# Reshaping a minibinder for a polymerase V subunit

How does a small protein hold on to a surface where greasy and charged groups lie side by side? This site was built of strands and loops that mixed valines, prolines and a phenylalanine with lysines, an arginine and backbone groups. A binder had to cover the nonpolar parts without depriving the polar ones of partners.

Our target was the autoproteolytic subunit of translesion error-prone DNA polymerase V from Chitinophaga, possibly just one domain of it.

Target sequence: MEALKWSEPNMTLPYFDTSIAAGLPSPAFDNEQETIDLSRIIPTDARNTFIVRVKGDSMSEAHIPDGCLAVVDRSIRPSTGDIIVGTLNGEFTIKRLVKAGRNWVLHPENPFHKPVMITDDADFQVWGIVTAVIVDMRK

Starting minibinder, 67 residues: YDEWFENPENYKLGYEDKEKWHDEQHQKRIDELKANPEISEETVEGYEEYKKVFMAGARENFDDAVS

Predicted structure:
């Protein structure tokens, strides 16, 4: 059993524009395969990008279901409206970060979970911003 | 992020219309939650507190969401 240590992973995949509506071009050349480079969509720089497994359903209405992988970028400064991964009083959380006046709020995307107001005495740390989600449809 | 600007017709409305819209959206959500017996009273109270905080900071939230 030997690993191929000198080759880098190929992040380029065949791409087919199957969403053709009336009047839009389709792939006209079957012998010219259009491709997509996943590294341009999901950064692969391990210094700034990491993966977390989502646990719980508090973000399900934002299409971030329990058990999916969240792609997190720690180089992006958090802004209101961003979905963040972080810790609140030592517990990991994934929520939408909302600024309401002078207050920061961790807002779920599921009505069965309530928003959490960040108080001045809370130990709140943002680890990064969720930029993409990967859902394994066969599990 | 401000859902108000997801509707392009809202770009022509005034600031007071934006505040009224947010108040109505928060209250609509709260009323829907109250009508659902599976939603706990504690959860409803959380959304009521959120509305209160959000509306108190409404000018800053509206201004931030324009960008």
């Amino acid at each position: 059993m030997e690993a191929l240590k000198w080759s880098e992973p190929n992040m380029t995949l065949p791409y087919f524009d199957t969403s053709i509506a009336a009047g839009l071009p389709s792939p006209a050349f079957d012998n010219e395969q259009e491709t997509i480079d996943l590294s341009r969509i999901i950064p692969t720089d391990a210094r700034n990008t990491f993966i977390v497994r989502v646990k719980g359903d508090s973000m399900s209405e934002a299409h971030i279901p329990d058990g999916c992988l969240a792609v997190v970028d720690r180089s992006i400064r958090p802004s209101t409206g961003d979905i963040i991964v972080g810790t609140l009083n030592g517990e990991f959380t994934i929520k939408r970060l909302v600024k309401a006046g002078r207050n920061w709020v961790l807002h779920p995307e599921n009505p069965f979970h309530k928003p959490v107001m960040i108080t001045d005495d809370a130990d709140f740390q943002v680890w990064g911003i969720v930029t993409a989600v990967i859902v394994d449809m066969r599990k | 992020y401000d859902e108000w600007f997801e509707n392009p017709e809202n770009y022509k409305l005034g600031y007071e219309d934006k505040e009224k819209w947010h108040d109505e959206q928060h209250q609509k959500r709260i009323d829907e939650l109250k009508a659902n017996p599976e939603i706990s009273e504690e959860t409803v109270e959380g959304y009521e507190e959120y509305k209160k905080v959000f509306m108190a900071g409404a000018r800053e939230n509206f201004d931030d969401a324009v960008s």

Every structure and outcome here was computed, and none was measured. Each trial altered the current lead, meaning the best design so far, and was judged against it.

## Y50E

We began in binder helix 3, where Y50 lay against target V105, H107, P115 and M117. With glutamate there, the predicted grip loosened. The complex could not be placed reliably, but a charged group was presumably a poor substitute for a ring on this largely nonpolar patch.

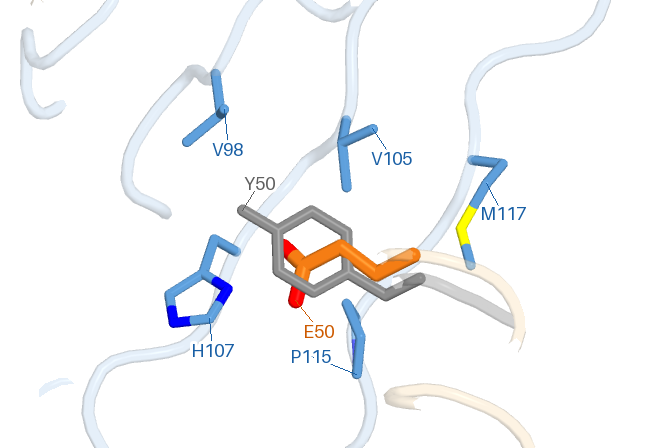
Y50E beside target V105, H107, P115 and M117, with the old side chain gray, the new one orange and target residues blue. Dashes in these pictures mark polar contacts in a single prediction; some don't hold up in repeat predictions, and the text doesn't count them.

## Y47H/Y50F

This trial paired phenylalanine at 50 with histidine at 47. Binder Y47 had hydrogen-bonded to the backbone of target N110 and H113 while touching P111, H113, K114 and P115. The sequence was predicted to bind more loosely, and its pose was uncertain. Both tyrosine hydroxyls went together, so neither change could be blamed alone.

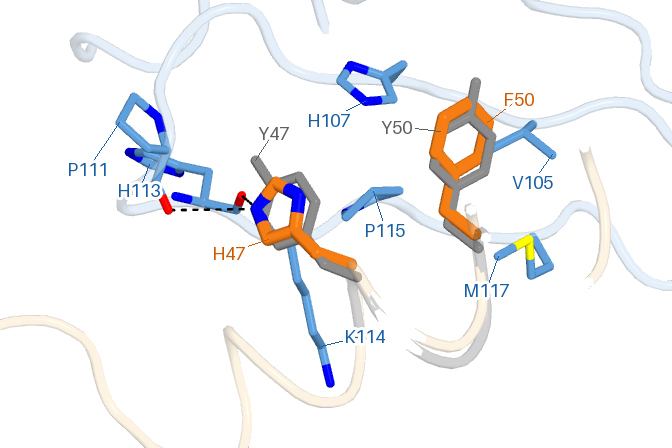
Y47H/Y50F near target H107, H113, K114 and P115.

## I39E

Binder I39, in a loop, rested on target F112. With glutamate in its place, the target was engaged less well in the model. No dependable pose emerged; a carboxylate probably made a poor cover for the phenyl ring.

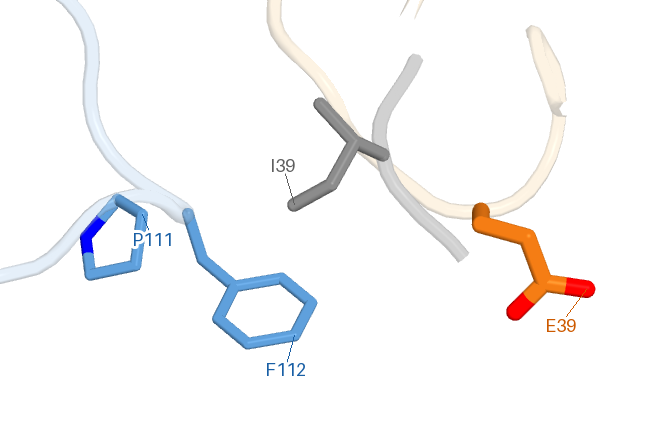
I39E, overlaid on the earlier pose, beside target P111 and F112.

## V53W

V53, on binder helix 3, touched target N103. Tryptophan there would probably compromise binding, the prediction said. The binding geometry was unresolved, though the large indole may have been too much for a valine's space.

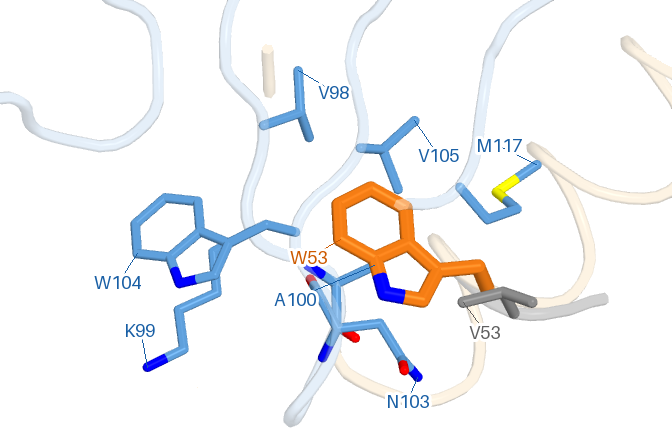
V53W, overlaid on the earlier pose, near target N103, V105 and M117.

## E38D

The binder's loop residue E38 also leaned on target F112. Shortened to aspartate, it gave predicted binding about level with the current lead, which stayed. D38 still reached F112, suggesting that the extra methylene was dispensable. Elsewhere, binder Y1 left target G81.

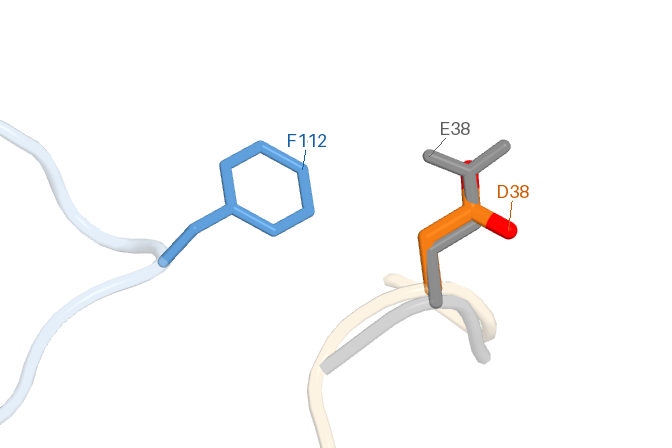
E38D beside target F112.

## I39T/E60Q

Here binder I39, on target F112, became threonine, and E60, which only grazed target G101 and R102, became glutamine. The modelled grip loosened, leaving no trustworthy pose. Reduced nonpolar cover at 39 would fit the I39E result, but the lost charge at 60 might also have mattered.

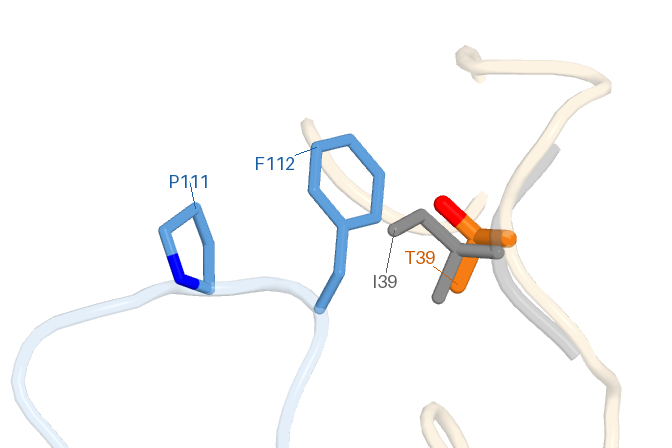
I39T beside target P111 and F112.

## L13G

L13 sat in a binder loop with no lasting target contact. The glycine version was predicted to bind more tightly and became the current lead. G13 made no contact either, but binder E6 now touched target T80, and binder Y1 traded its backbone hydrogen bond with T80 for contact with target V98. A more flexible loop may have let the binder settle differently.

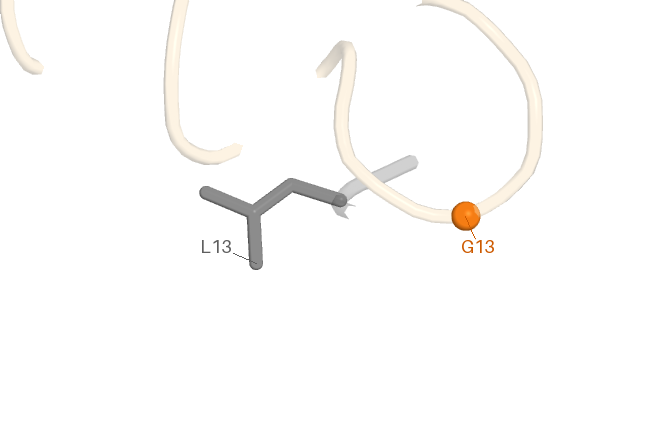
L13G, with the old binder overlaid on the new pose and no target residue close enough to draw.

## H22Y

H22, in binder helix 2, likewise lacked a steady partner on the target. With tyrosine in place, predicted engagement improved, and the change was carried forward. Y22 stayed off the interface, while binder N61 gained a hydrogen bond to the backbone of target K99 and binder E6 left target T80. Perhaps the larger ring adjusted how the helices packed.

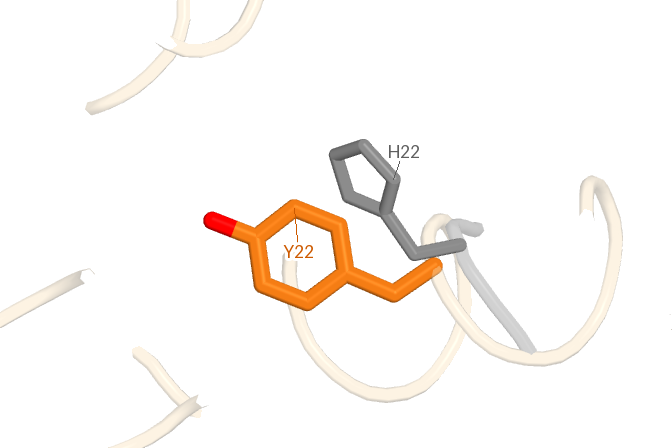
H22Y, with no target residue close enough to draw.

## E16K

Binder E16, also in helix 2, had no regular target contact. Reversing its charge was expected to compromise binding severely. K16 made no contact itself, yet binder G57 lost its backbone hydrogen bond to target G101, and binder E60 lost both G101 and a salt bridge to target R102. The charge reversal may have disturbed helix 3 indirectly.

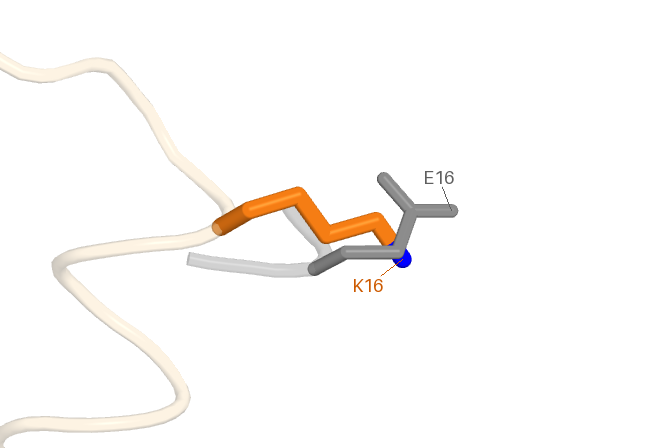
E16K, with no target residue near enough to show.

## E6H/Y47L

Binder E6 had no stable contact by now, whereas Y47 still hydrogen-bonded to the target's N110 and H113 backbone and lay against H113, K114 and P115. Histidine and leucine, respectively, made a binder predicted to be far looser, with no reliable pose. Leucine's side chain cannot hydrogen-bond, which made it the likelier culprit, although it was never tested alone.

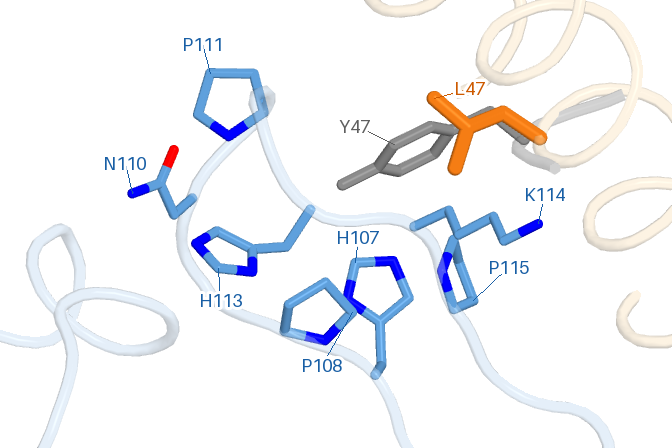
Y47L, overlaid on the earlier pose, near target N110, H113, K114 and P115.

## W4F/E16K

Neither binder W4, in a loop, nor E16 touched the target consistently. With phenylalanine and lysine there, the computed grip loosened sharply, and both remained off the interface. Binder R29 gained a hydrogen bond to target H107 and binder V53 touched target N103, but binder G57 and E60 left target G101, and binder N61 left target K99. E16K alone had been very costly, so W4F's part was unclear.

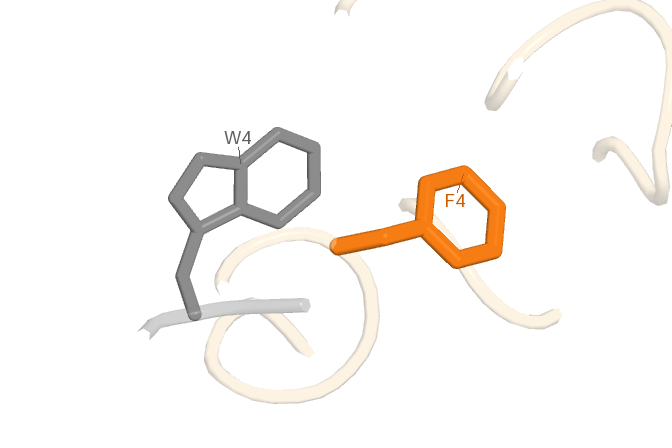
W4F, with the old binder overlaid on the new pose and no target residue in range.

## A65F

A65, near the end of binder helix 3, had no steady target contact. The phenylalanine sequence was predicted to bind far more loosely. F65 found no partner, and the same links from binder G57, E60 and N61 to target G101 and K99 disappeared. Its bulk may have displaced this end of the helix.

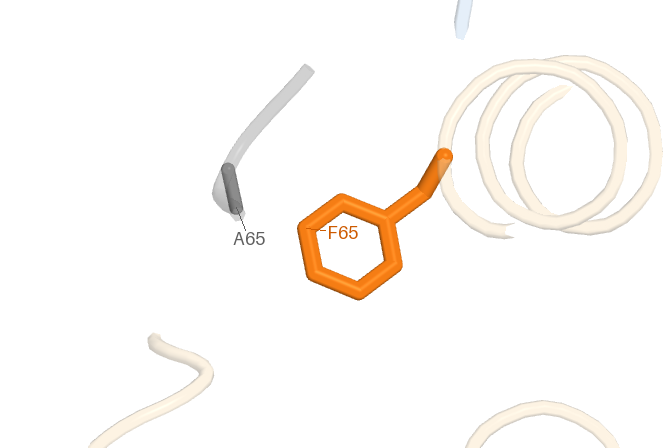
A65F, with the old binder overlaid on the new pose and no target residue nearby.

## Y11R

Y11, in binder helix 1, made no sustained contact with the target. With arginine in place, modelled engagement was much worse. R11 also stayed clear, and binder N61 lost its bond to target K99. That alone hardly explained so large a drop.

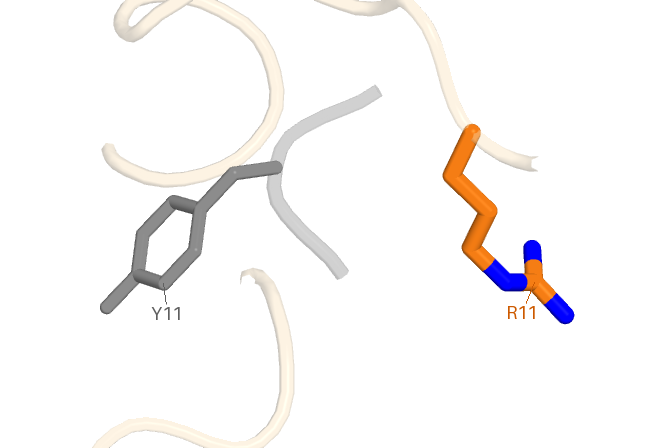
Y11R, with the old binder overlaid on the new pose and no target residue close enough to draw.

## E16K/E19K

Two glutamates of binder helix 2, both off the interface, became lysines. This was expected to compromise binding heavily. Neither lysine reached the target. Binder F54 gained target A100, but the bonds from binder G57, E60 and N61 to target G101, R102 and K99, respectively, were lost. E16K could have accounted for the drop by itself.

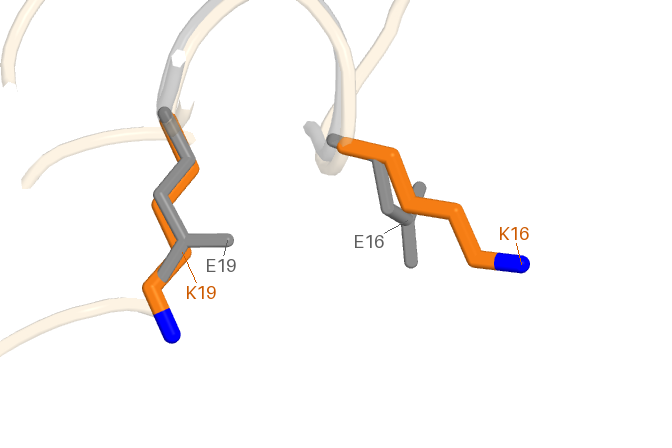
E16K/E19K, with no target residue in range.

## G57F

G57, in binder helix 3, formed a backbone hydrogen bond with target G101. Phenylalanine gave a binder predicted to be far looser than the current lead. The pose was uncertain, but so close a backbone approach probably left no room for a ring.

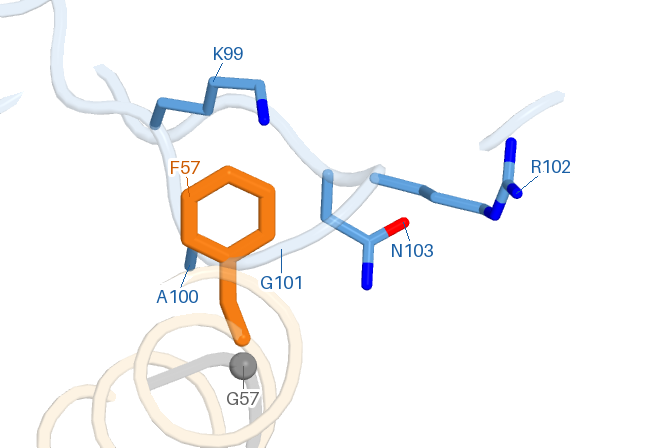
G57F, overlaid on the earlier pose, near target A100, G101 and R102.

## K18Y/E19K

Binder K18 and E19, in helix 2, had no lasting target contacts. With tyrosine and lysine there, the predicted grip tightened, and both changes entered the current lead. Neither new residue touched the target, and binder G57 even lost its hydrogen bond to target G101. The contacts did not explain the gain, and neither change could claim it alone.

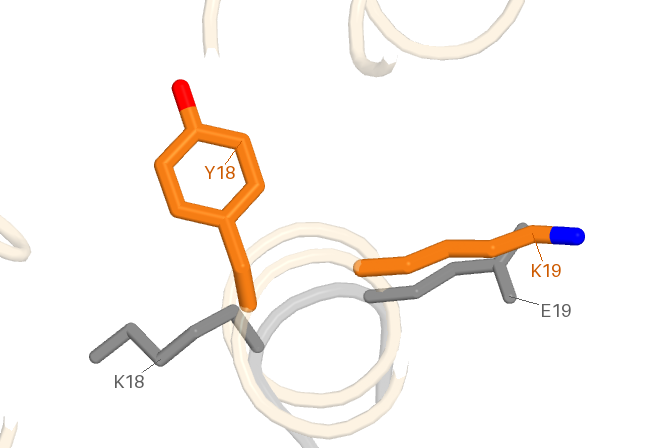
K18Y/E19K, with no target residue near enough to show.

## E41K

E41, on binder helix 3, had no steady target partner. The lysine sequence was predicted to bind about as tightly and was not kept. K41 made no contact either, so its charge apparently mattered little.

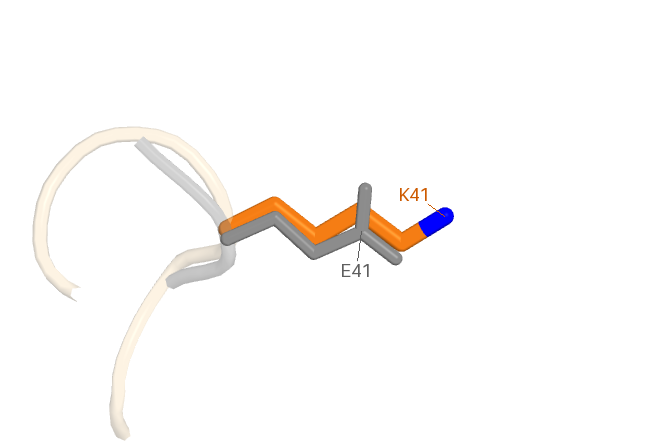
E41K, with no target residue nearby.

## Y50D

Binder Y50 still covered target V105, H107, P115 and M117. With aspartate in place, the target was engaged far less well in the model. D50 hydrogen-bonded to H107 and touched P115, but abandoned V105 and M117. Binder Y1 picked up target R96, and binder F54 picked up target K99 and A100. As with Y50E, a small acid seemed unable to replace broad aromatic cover.

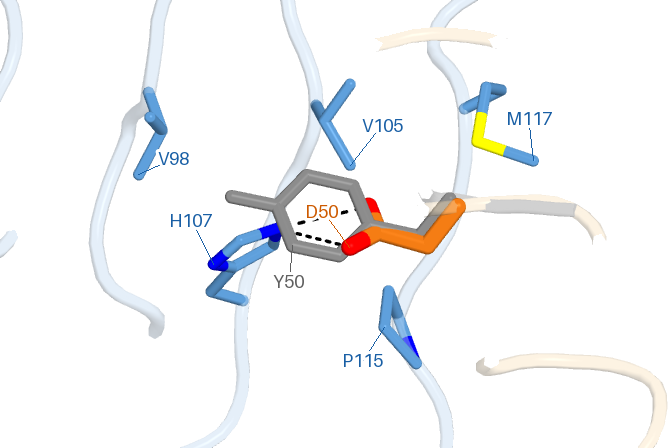
Y50D beside target V105, H107, P115 and M117.

## N61H

N61, on binder helix 3, hydrogen-bonded to the backbone of target K99 and G101. Histidine was expected to compromise binding greatly. H61 kept both bonds and added packing on target K99 and A100, while binder T43 and V53 gained target K114 and N103. However, binder I39, F54 and E60 lost target P111, V98 and G101, respectively. The ring may have shifted the whole binder.

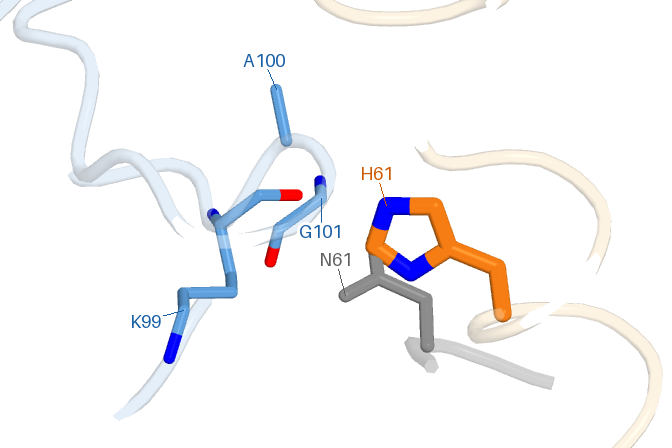
N61H beside target K99, A100 and G101.

## The design and its target

The best design carried L13G/K18Y/E19K/H22Y. It was predicted to bind far better than the start, with a confidently modelled interface, although none of those four residues steadily touched the target.

Final sequence: YDEWFENPENYKGGYEDYKKWYDEQHQKRIDELKANPEISEETVEGYEEYKKVFMAGARENFDDAVS

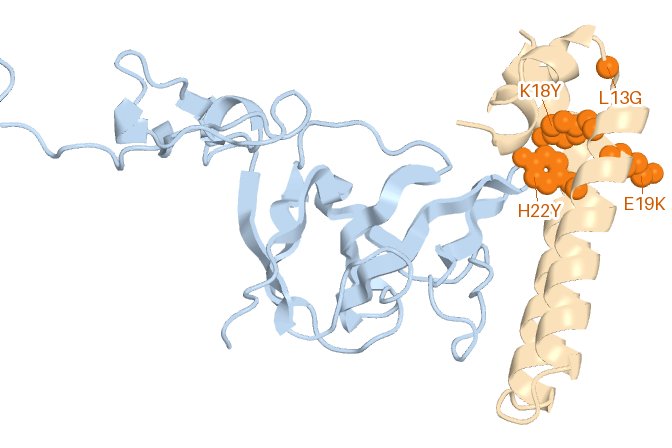
The whole final complex, with the target pale blue, the binder pale orange and side chains that differ from the start as orange spheres.

So what did the predictions favor? At target P111 and F112, they favored nonpolar cover from binder I39, joined by L33, with either acid tolerated at 38. Along helix 3, they favored an aromatic Y50 across target V105, H107, P115 and M117. Y47 supplied both packing and hydrogen bonds to the target's N110 and H113 backbone, though it was only ever changed in pairs.

Near the target's K99 to N103 stretch, compact binder residues were preferred: valine at 53, glycine at 57 and a hydrogen-bonding asparagine at 61. Binder E42, E60 and D64 formed salt bridges with target K114, R102 and K99, respectively, but none was tested alone.

The changes to avoid, by these predictions, were acids at binder 39 or 50, rings at 53, 57, 61 or 65, lysine at 16 and arginine at 11. Positions away from the interface deserved equal care, since they supplied every predicted gain and several of the large losses.